The starting design is a nanobody modelled against an ASCH domain-containing protein from Aciduliprofundum. Its framework, CDR1 and CDR2 lie against a target helix, while CDR3 reaches the neighbouring strands. All structures and outcomes here come from computation, with no affinity measured.

Target: MTRYLNFSEDFMEKIKRGEKRATLRLGVKDYKVGEEVAIRCGDKIIGKAVIKSVNYKKFKELSQEDIILDGYKKKDELKSALEKFYGKFSEDNIFTQIIFELSEVH

Starting nanobody: QVQLVESGGGLVQAGGSLRLSCAASGSTISDYVMGWYRQAPGKQRDFLAVILPNGYTAYADSVKGRFTISRDNAKNTAYLQMNSLKVEDTAVYYCAAKDISANGKRYWGQGTQVTVSS

A model of the two together, with the target as the first chain:
């Protein structure tokens, strides 16, 4: 069965435009490279994507390129967005970075 | 594994233009995030621009509207077109490449000097 990558509705346009090509999930997740997933924003399935890479990184290890891939320009913006989902977290907390490529857009 | 060589730097009058090139070898850049940075003497290396493999671009506010990053995957090269140059743009300019299909290693070129005279 196809797994979902779930996003808030606010990310729909960034994902469709190719601005957001990655997502950070708190903890260690078991997505695999080459896996096809359905992209859901809010209650809408907007398409499918292929997982291009899966990386485990502490928040403090994120580079500027990682921040841009996630759809942000500044680390503080990304941190604020993650805090809305997860509450406060440590710079040492491990995230799973999932880089994906849209294969279908509905 | 990727090596980056910048070129196109030099002396230019304020208001002028330069185009920098970043030639890559050792790997194809098609799955790389390509970027440009600069460093003035005594300052930290500053982010300027990135271009994602899919062609999406993002810029630092200080150069938005004046600088354009591009890539030519067939030539394995990234570019930075710099227009309306100012004296404060004087710096060593560095190309960076980050592989999105591996552990996210970032590679740097040696830099090219840009000097903007009034």
């Amino acid at each position: 069965m196809t797994r979902y990558l779930n996003f808030s509705e606010d990310f729909m346009e960034k994902i469709k435009r190719g601005e957001k090509r990655a997502t950070l999930r708190l903890g260690v997740k078991d997505y695999k490279v080459g896996e096809e997933v359905a992209i859901r924003c809010g209650d809408k399935i907007i398409g499918k994507a292929v997982i291009k890479s899966v990386n485990y990184k502490k928040f403090k290890e994120l580079s500027q390129e990682d921040i841009i891939l996630d759809g942000y320009k500044k680390k503080d913006e990304l941190k604020s967005a993650l805090e809305k989902f997860y509450g406060k977290f440590s710079e040492d907390n491990i995230f799973t970075q999932i880089i994906f490529e849209l294969s279908e857009v509905h | 594994q990727v090596q980056l060589v910048e070129s196109g730097g030099g002396l230019v009058q304020a208001g002028g233009s330069l185009r920098l090139s970043c030639a890559a070898s050792g790997s194809t850049i098609s799955d790389y995030v390509m970027g440009w940075y600069r460093q003035a003497p005594g300052k930290q290396r500053d982010f300027l621009a990135v271009i994602l493999p899919n062609g999406y671009t993002a810029y630092a506010d200080s150069v938005k509207g004046r600088f354009t990053i591009s890539r030519d995957n067939a030539k394995n090269t990234a570019y930075l077109q710099m227009n309306s140059l100012k004296v404060e743009d004087t710096a060593v300019y560095y190309c960076a490449a980050k592989d999105i299909s591996a552990n996210g290693k970032r590679y740097w070129g040696q830099g090219t000097q840009v000097t903007v005279s009034s």

Numbering is sequential along each chain, without an antibody scheme. The binder's Val33, Phe47, Val50, Leu52 and Ala58 cover the helix at target Gln64, Glu65, Ile68 and Leu69. Binder Tyr37 and Arg106 make polar contacts with Glu65. Each step mutates the template, meaning the best design so far.

What happens when CDR2's Leu52 goes to Trp?

Prediction: Binding is weaker. Leucine rests against target Leu69, whereas the tryptophan variant cannot be placed with confidence. The large ring may not fit.

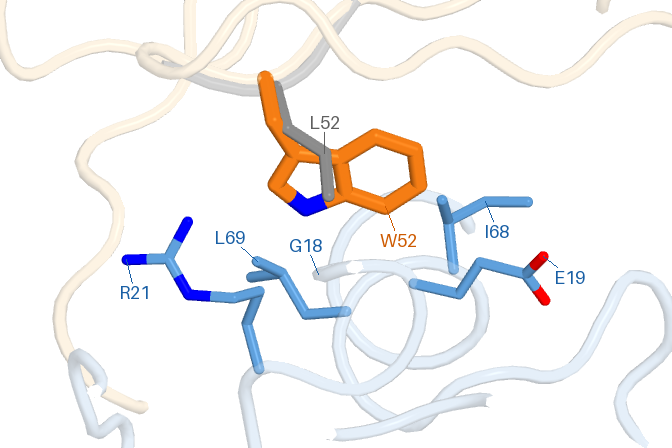
Leu52 to Trp, overlaid on the template's pose near target Glu19 and Leu69, with the old side chain gray, the new orange and target residues blue. Here and below, any dashes link polar atoms that lie close in one sampled model; the description keeps to bonds found in a majority of the models.

How about Ala102 to Gly, in CDR3?

Prediction: Computed binding goes up sharply, giving a new template. Alanine only grazes target Asn55, while glycine's backbone hydrogen bonds to target Ser53. Binder Lys98 gains packing on target Leu69, though Arg106 loses its packing on Glu65. Glycine's flexibility may let the loop settle against the strand.

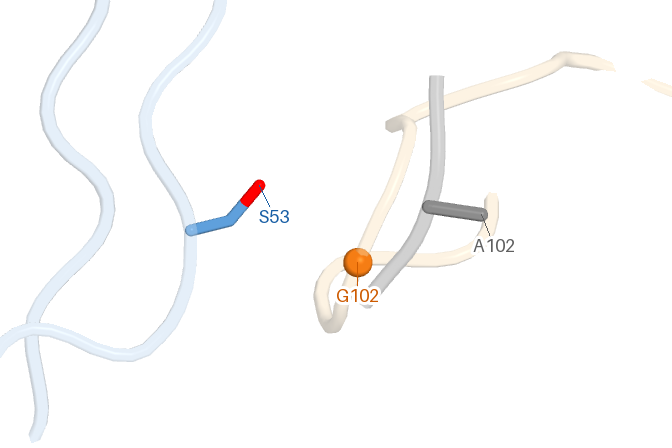
Ala102 to Gly, with target Ser53.

Next door, what does Ser101 to Asn do?

Prediction: The variant is inferior by the score. Serine brushes target Lys52 and Ser53, asparagine only Lys52. Binder Ile100 also comes off target Ile99, suggesting that the larger side chain displaces the loop.

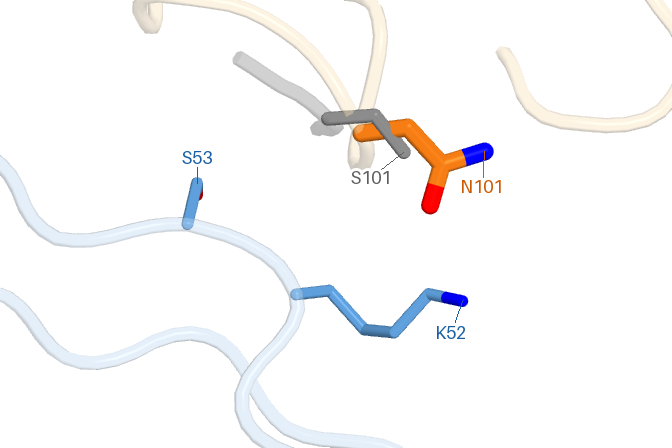
Ser101 to Asn, with target Lys52 and Ser53.

And Gly104 to Ser, further along CDR3?

Prediction: Predicted binding is weaker. Both residues just reach target Asn55, but binder Leu52 loses its contact with target Leu69. The local contacts do not explain that distant change.

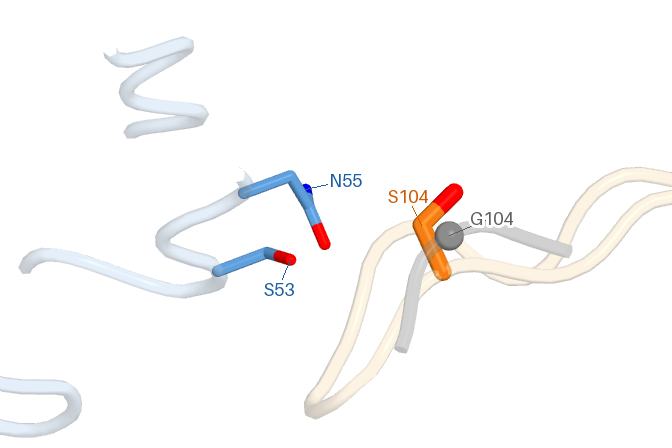
Gly104 to Ser, with target Ser53 and Asn55.

What comes of changing CDR3's Ile100 to Leu?

Prediction: This mutation is predicted to strengthen binding greatly, and joins Gly102 in the template. Both isomers pack against target Leu69 and Ile99, but leucine adds a backbone hydrogen bond to Ser53. Binder Gly104 gains backbone bonds to target Asn55 and Lys57, while Gly102's bond and Lys98's packing disappear. Moving the side-chain branch away from the backbone probably seats the loop better.

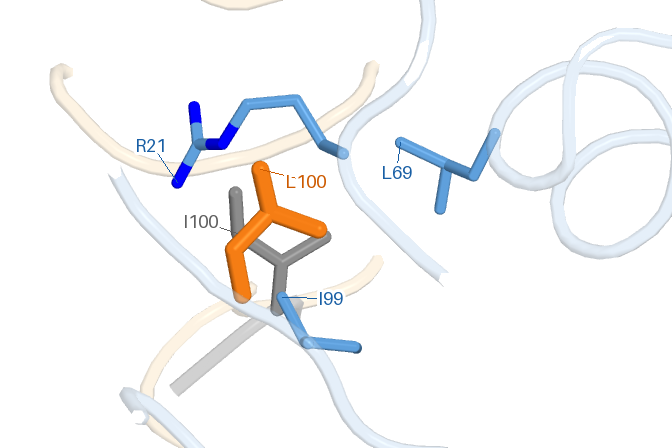
Ile100 to Leu, with target Arg21, Leu69 and Ile99.

How does Asn103 to Gly fare in the same loop?

Prediction: Computed binding goes down. Asparagine skims target Asn55, and glycine skims both Ser53 and Asn55. Binder Lys98 regains Leu69, but Gly104 loses its bond to target Lys57. Asparagine may help shape the loop.

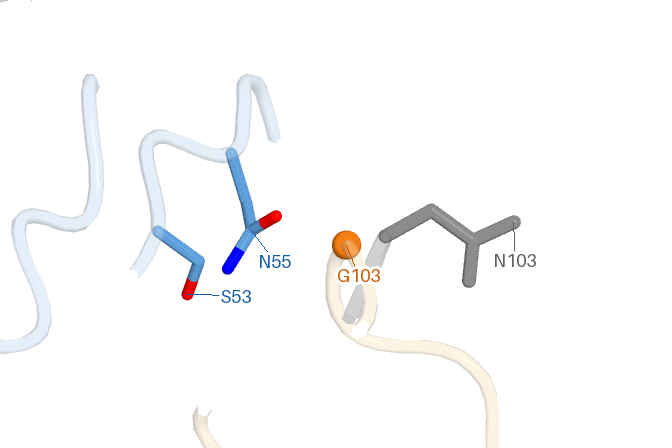
Asn103 to Gly, with target Ser53 and Asn55.

At the base of CDR3, what follows from Lys98 to His?

Prediction: The design is predicted to bind much worse. Lysine forms a salt bridge with target Asp66 but sits near the positive Lys57. Histidine has neither interaction and hardly meets Glu65, Asp66 or Leu69. Binder Gly102 regains its Ser53 bond, yet Val33 leaves Glu65 and Gly104 leaves Lys57, so the ring may disturb its surroundings.

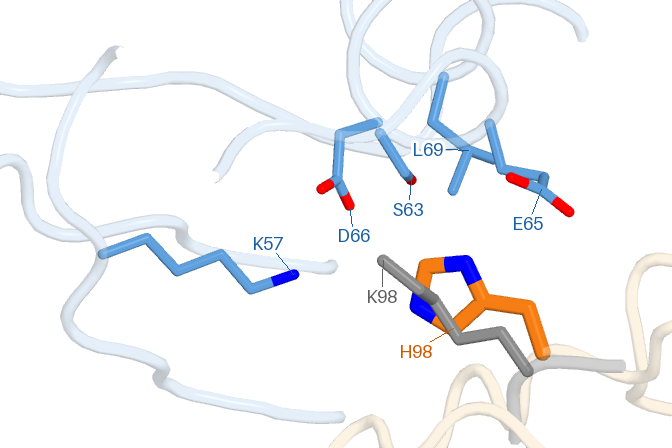
Lys98 to His, with target Lys57, Glu65, Asp66 and Leu69.

Suppose CDR2's Tyr56 goes to Arg?

Prediction: Predicted binding is far weaker. Tyrosine lies against target Glu19, and with arginine no reliable pose emerges. Although an opposite charge looks attractive, the flat ring seems to suit this surface better.

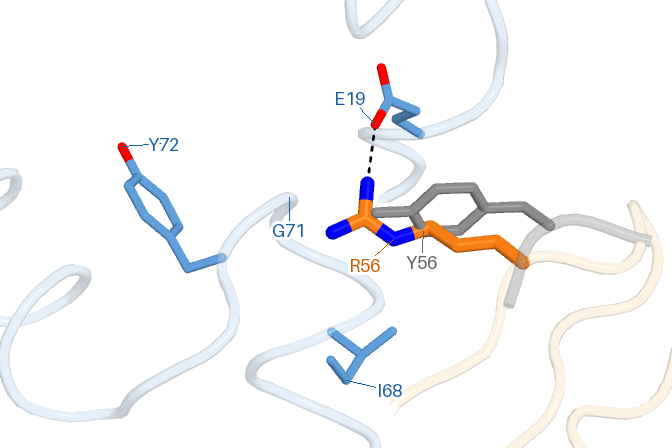
Tyr56 to Arg, with target Glu19, Ile68 and Tyr72.

What about Val33 to Ser, in CDR1?

Prediction: It is predicted to weaken binding. Valine covers target Glu65 and Leu69, and serine trades that for a hydrogen bond to Glu65. Binder Lys98 and Gly102 gain hydrogen bonds, but Leu100 and Gly104 lose theirs, and Asp31 nears the like-charged target Glu101. The new bonds apparently cannot replace a snug nonpolar fit.

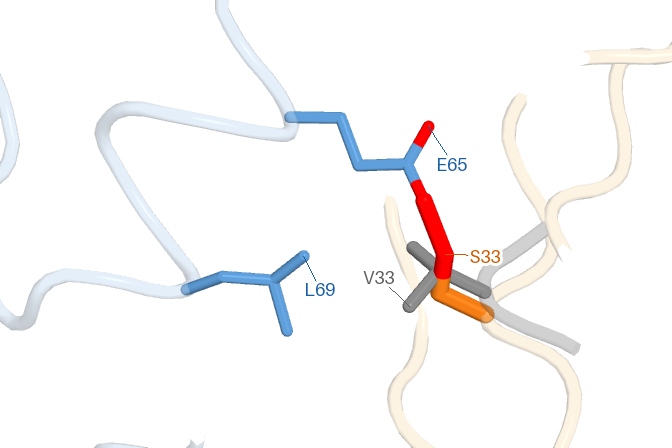
Val33 to Ser, with target Glu65 and Leu69.

Back in CDR2, what does Leu52 to Pro bring?

Prediction: Computed binding goes down steeply. Leucine spans target Glu19 and Leu69, whereas proline meets Ile68. Binder Tyr56 and Ala58 shift toward target Lys73, and Leu100 loses Ser53 and Ile99. The short, rigid ring appears to move the whole interface.

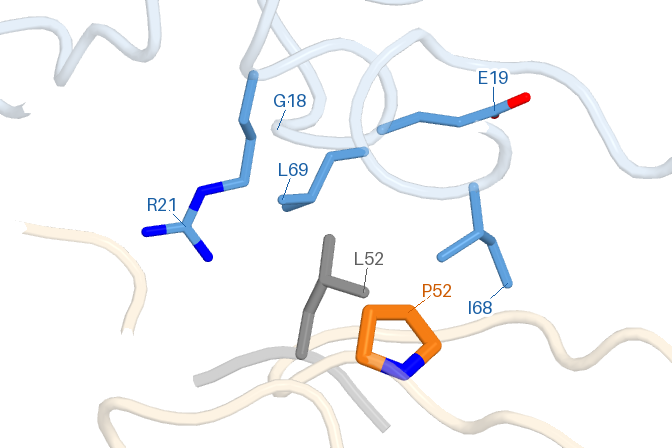
Leu52 to Pro, with target Glu19, Ile68 and Leu69.

What if Lys98 goes to Leu?

Prediction: Predicted binding is stronger, so the template takes Leu98. The salt bridge to target Asp66 goes, as does the nearby like charge of Lys57, and leucine only lightly meets Glu65, Asp66 and Leu69. Binder Arg106 packs against Glu65 again, although Asp31 approaches target Glu101. Histidine also removed lysine's interactions, so charge alone is no explanation. Leucine's nonpolar shape may spare the neighbouring contacts.

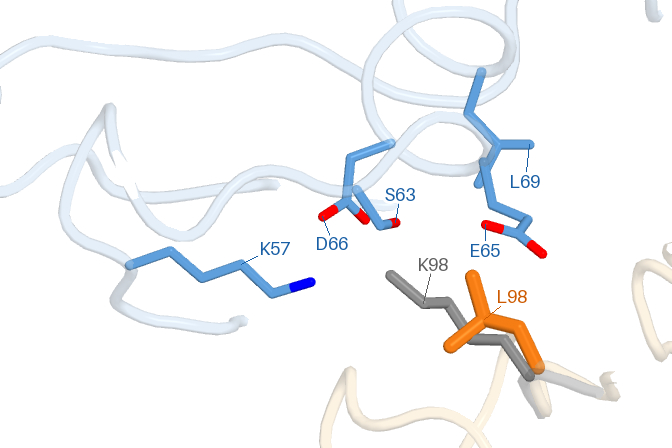
Lys98 to Leu, with target Lys57, Glu65, Asp66 and Leu69.

Where does Gly102 to Ser lead?

Prediction: The result is far inferior by the score. Either residue only brushes target Ser53 and Asn55. However, binder Gly104 loses Lys57, and Asp31 parts from both Glu101 and its salt-bridge partner, target Arg21. Together with the alanine result, this suggests a turn that favors having no side chain here.

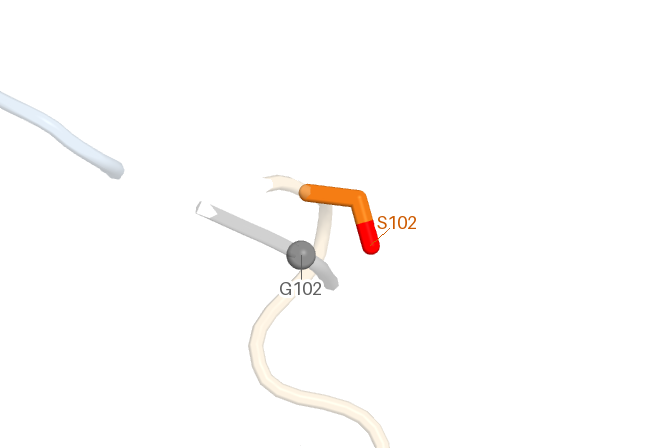
Gly102 to Ser, with no target residue near enough to draw.

How does the design respond to Leu52 to Glu?

Prediction: It is predicted to bind far worse. Leucine's contacts with target Glu19 and Leu69 give way to an uncertain pose. A carboxylate would plausibly repel the first and pair poorly with the second.

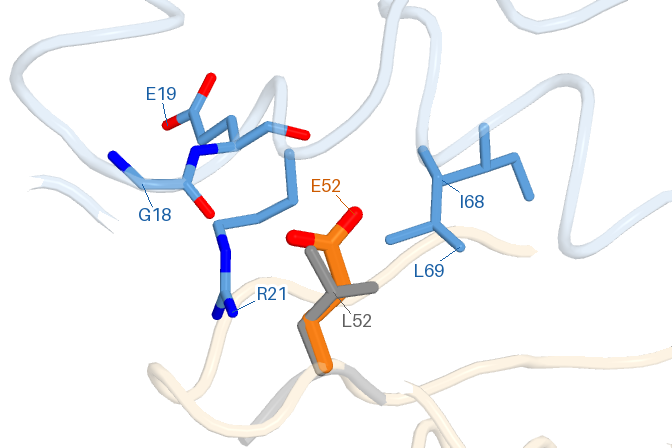
Leu52 to Glu, overlaid on the template's pose near target Glu19, Arg21 and Leu69.

And Val33 to Ile?

Prediction: Predicted binding is much weaker. Valine fits against target Glu65 and Leu69, but isoleucine yields no trustworthy placement. Since serine also fares worse, this site probably selects for both size and nonpolar character.

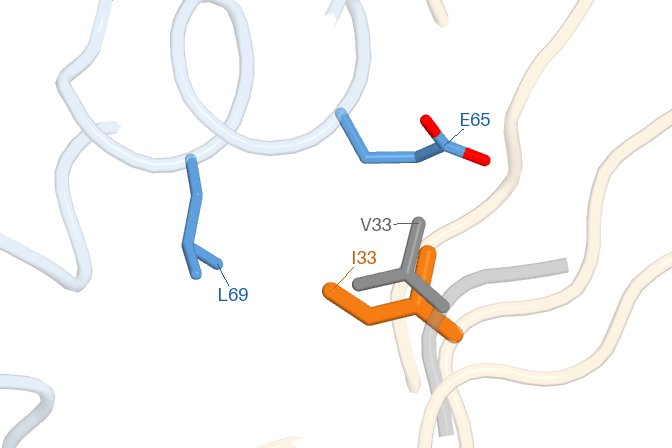
Val33 to Ile, with target Glu65 and Leu69.

What is the effect of Asn103 to Thr?

Prediction: Computed binding goes down a long way. Like glycine, threonine grazes target Ser53 as well as Asn55. The bond to Ser53 passes from binder Leu100 to Gly102, and framework Asp61 loses its salt bridge with target Lys74. Asparagine may support a backbone shape that neither replacement holds.

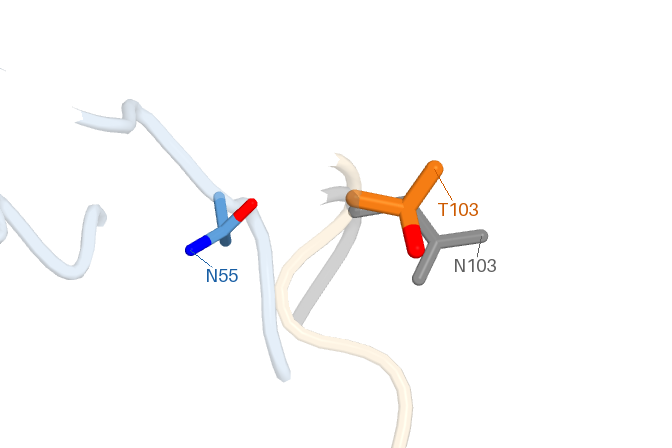
Asn103 to Thr, with target Asn55.

What happens with Ser101 to Lys?

Prediction: The mutation is predicted to weaken binding severely. Serine sits lightly by target Lys52 and Ser53, while the lysine variant's pose is unreliable. As with asparagine, size may be the trouble, perhaps compounded by repulsion from Lys52.

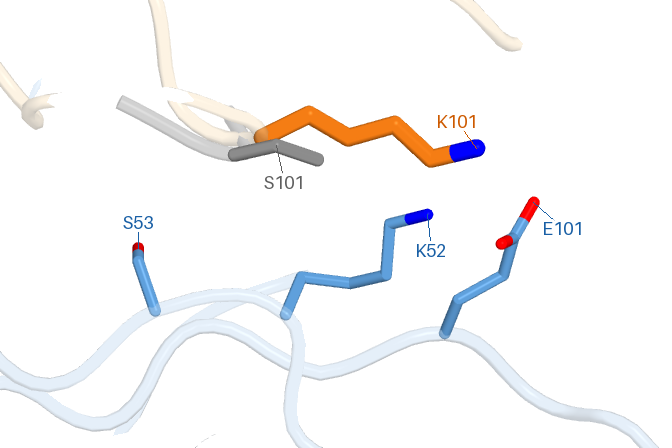
Ser101 to Lys, overlaid on the template's pose near target Lys52, Ser53 and Glu101.

How does Gly104 to Ser behave now that the template carries Leu98 and Leu100?

Prediction: It is far inferior by the score. Glycine's backbone bond to target Lys57 is exchanged for a serine bond to Asn55. Binder Gly102 gains bonds to Lys52 and Ser53, but Leu100 loses Ser53 and Val33 loses Glu65. In both templates, serine seems to shift the fit well beyond its own position.

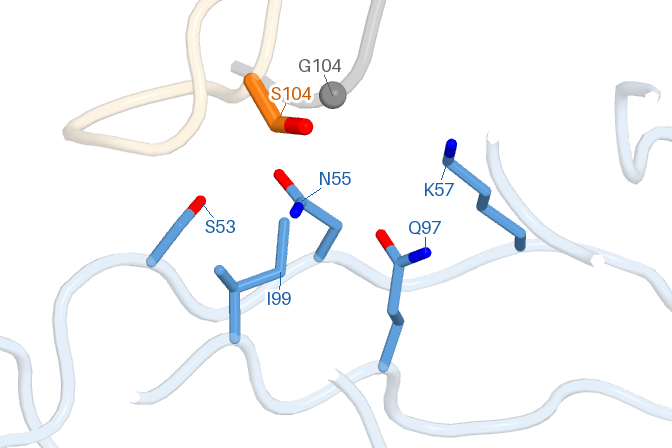
Gly104 to Ser, with target Ser53, Asn55 and Lys57.

What does Leu100 to Phe do?

Prediction: Predicted binding is considerably weaker. Leucine bonds to target Ser53 and nestles against Leu69 and Ile99, whereas phenylalanine leaves the pose in doubt. The ring is probably too bulky for that space.

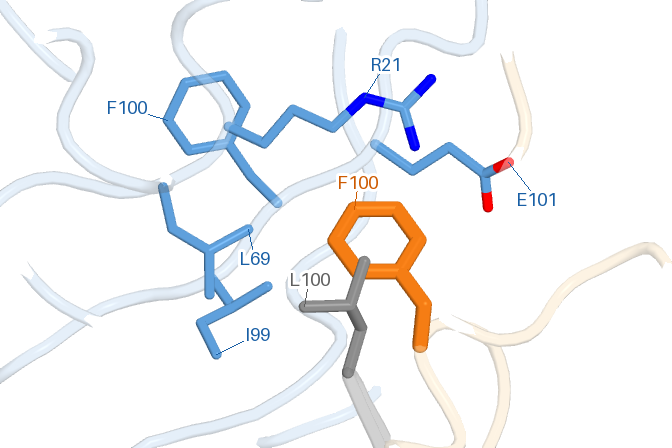
Leu100 to Phe, with target Arg21, Leu69 and Ile99.

The best design overall carries Lys98 to Leu, Ile100 to Leu and Ala102 to Gly. It is predicted to bind far better than the start, with a confidently modelled interface.

Final nanobody: QVQLVESGGGLVQAGGSLRLSCAASGSTISDYVMGWYRQAPGKQRDFLAVILPNGYTAYADSVKGRFTISRDNAKNTAYLQMNSLKVEDTAVYYCAALDLSGNGKRYWGQGTQVTVSS

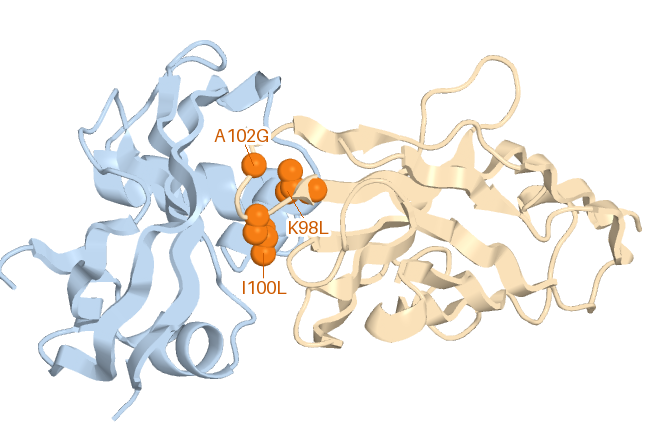
The final complex, with the target pale blue, the binder pale orange and the changed side chains as orange spheres.

For this target, the predictions favor medium-sized nonpolar side chains around target Leu69: binder Val33, Leu52 and Leu100, with Leu98 alongside. They also favor the ring of binder Tyr56 against target Glu19. Binder Tyr37 and Arg106 engage target Glu65, and Asp31 and Asp61 pair with target Arg21 and Lys74, though these positions are untested.

Along the target strand from Ser53 to Lys57, the predictions favor a compact CDR3 with Ser101, Gly102, Asn103 and Gly104, held by backbone bonds from positions 100 and 104. They disfavor extra bulk at binder positions 33, 52, 100 and 101, charge or proline at 52, histidine at 98, side chains at 102 and 104, and new hydrogen bonds that come at the expense of existing packing.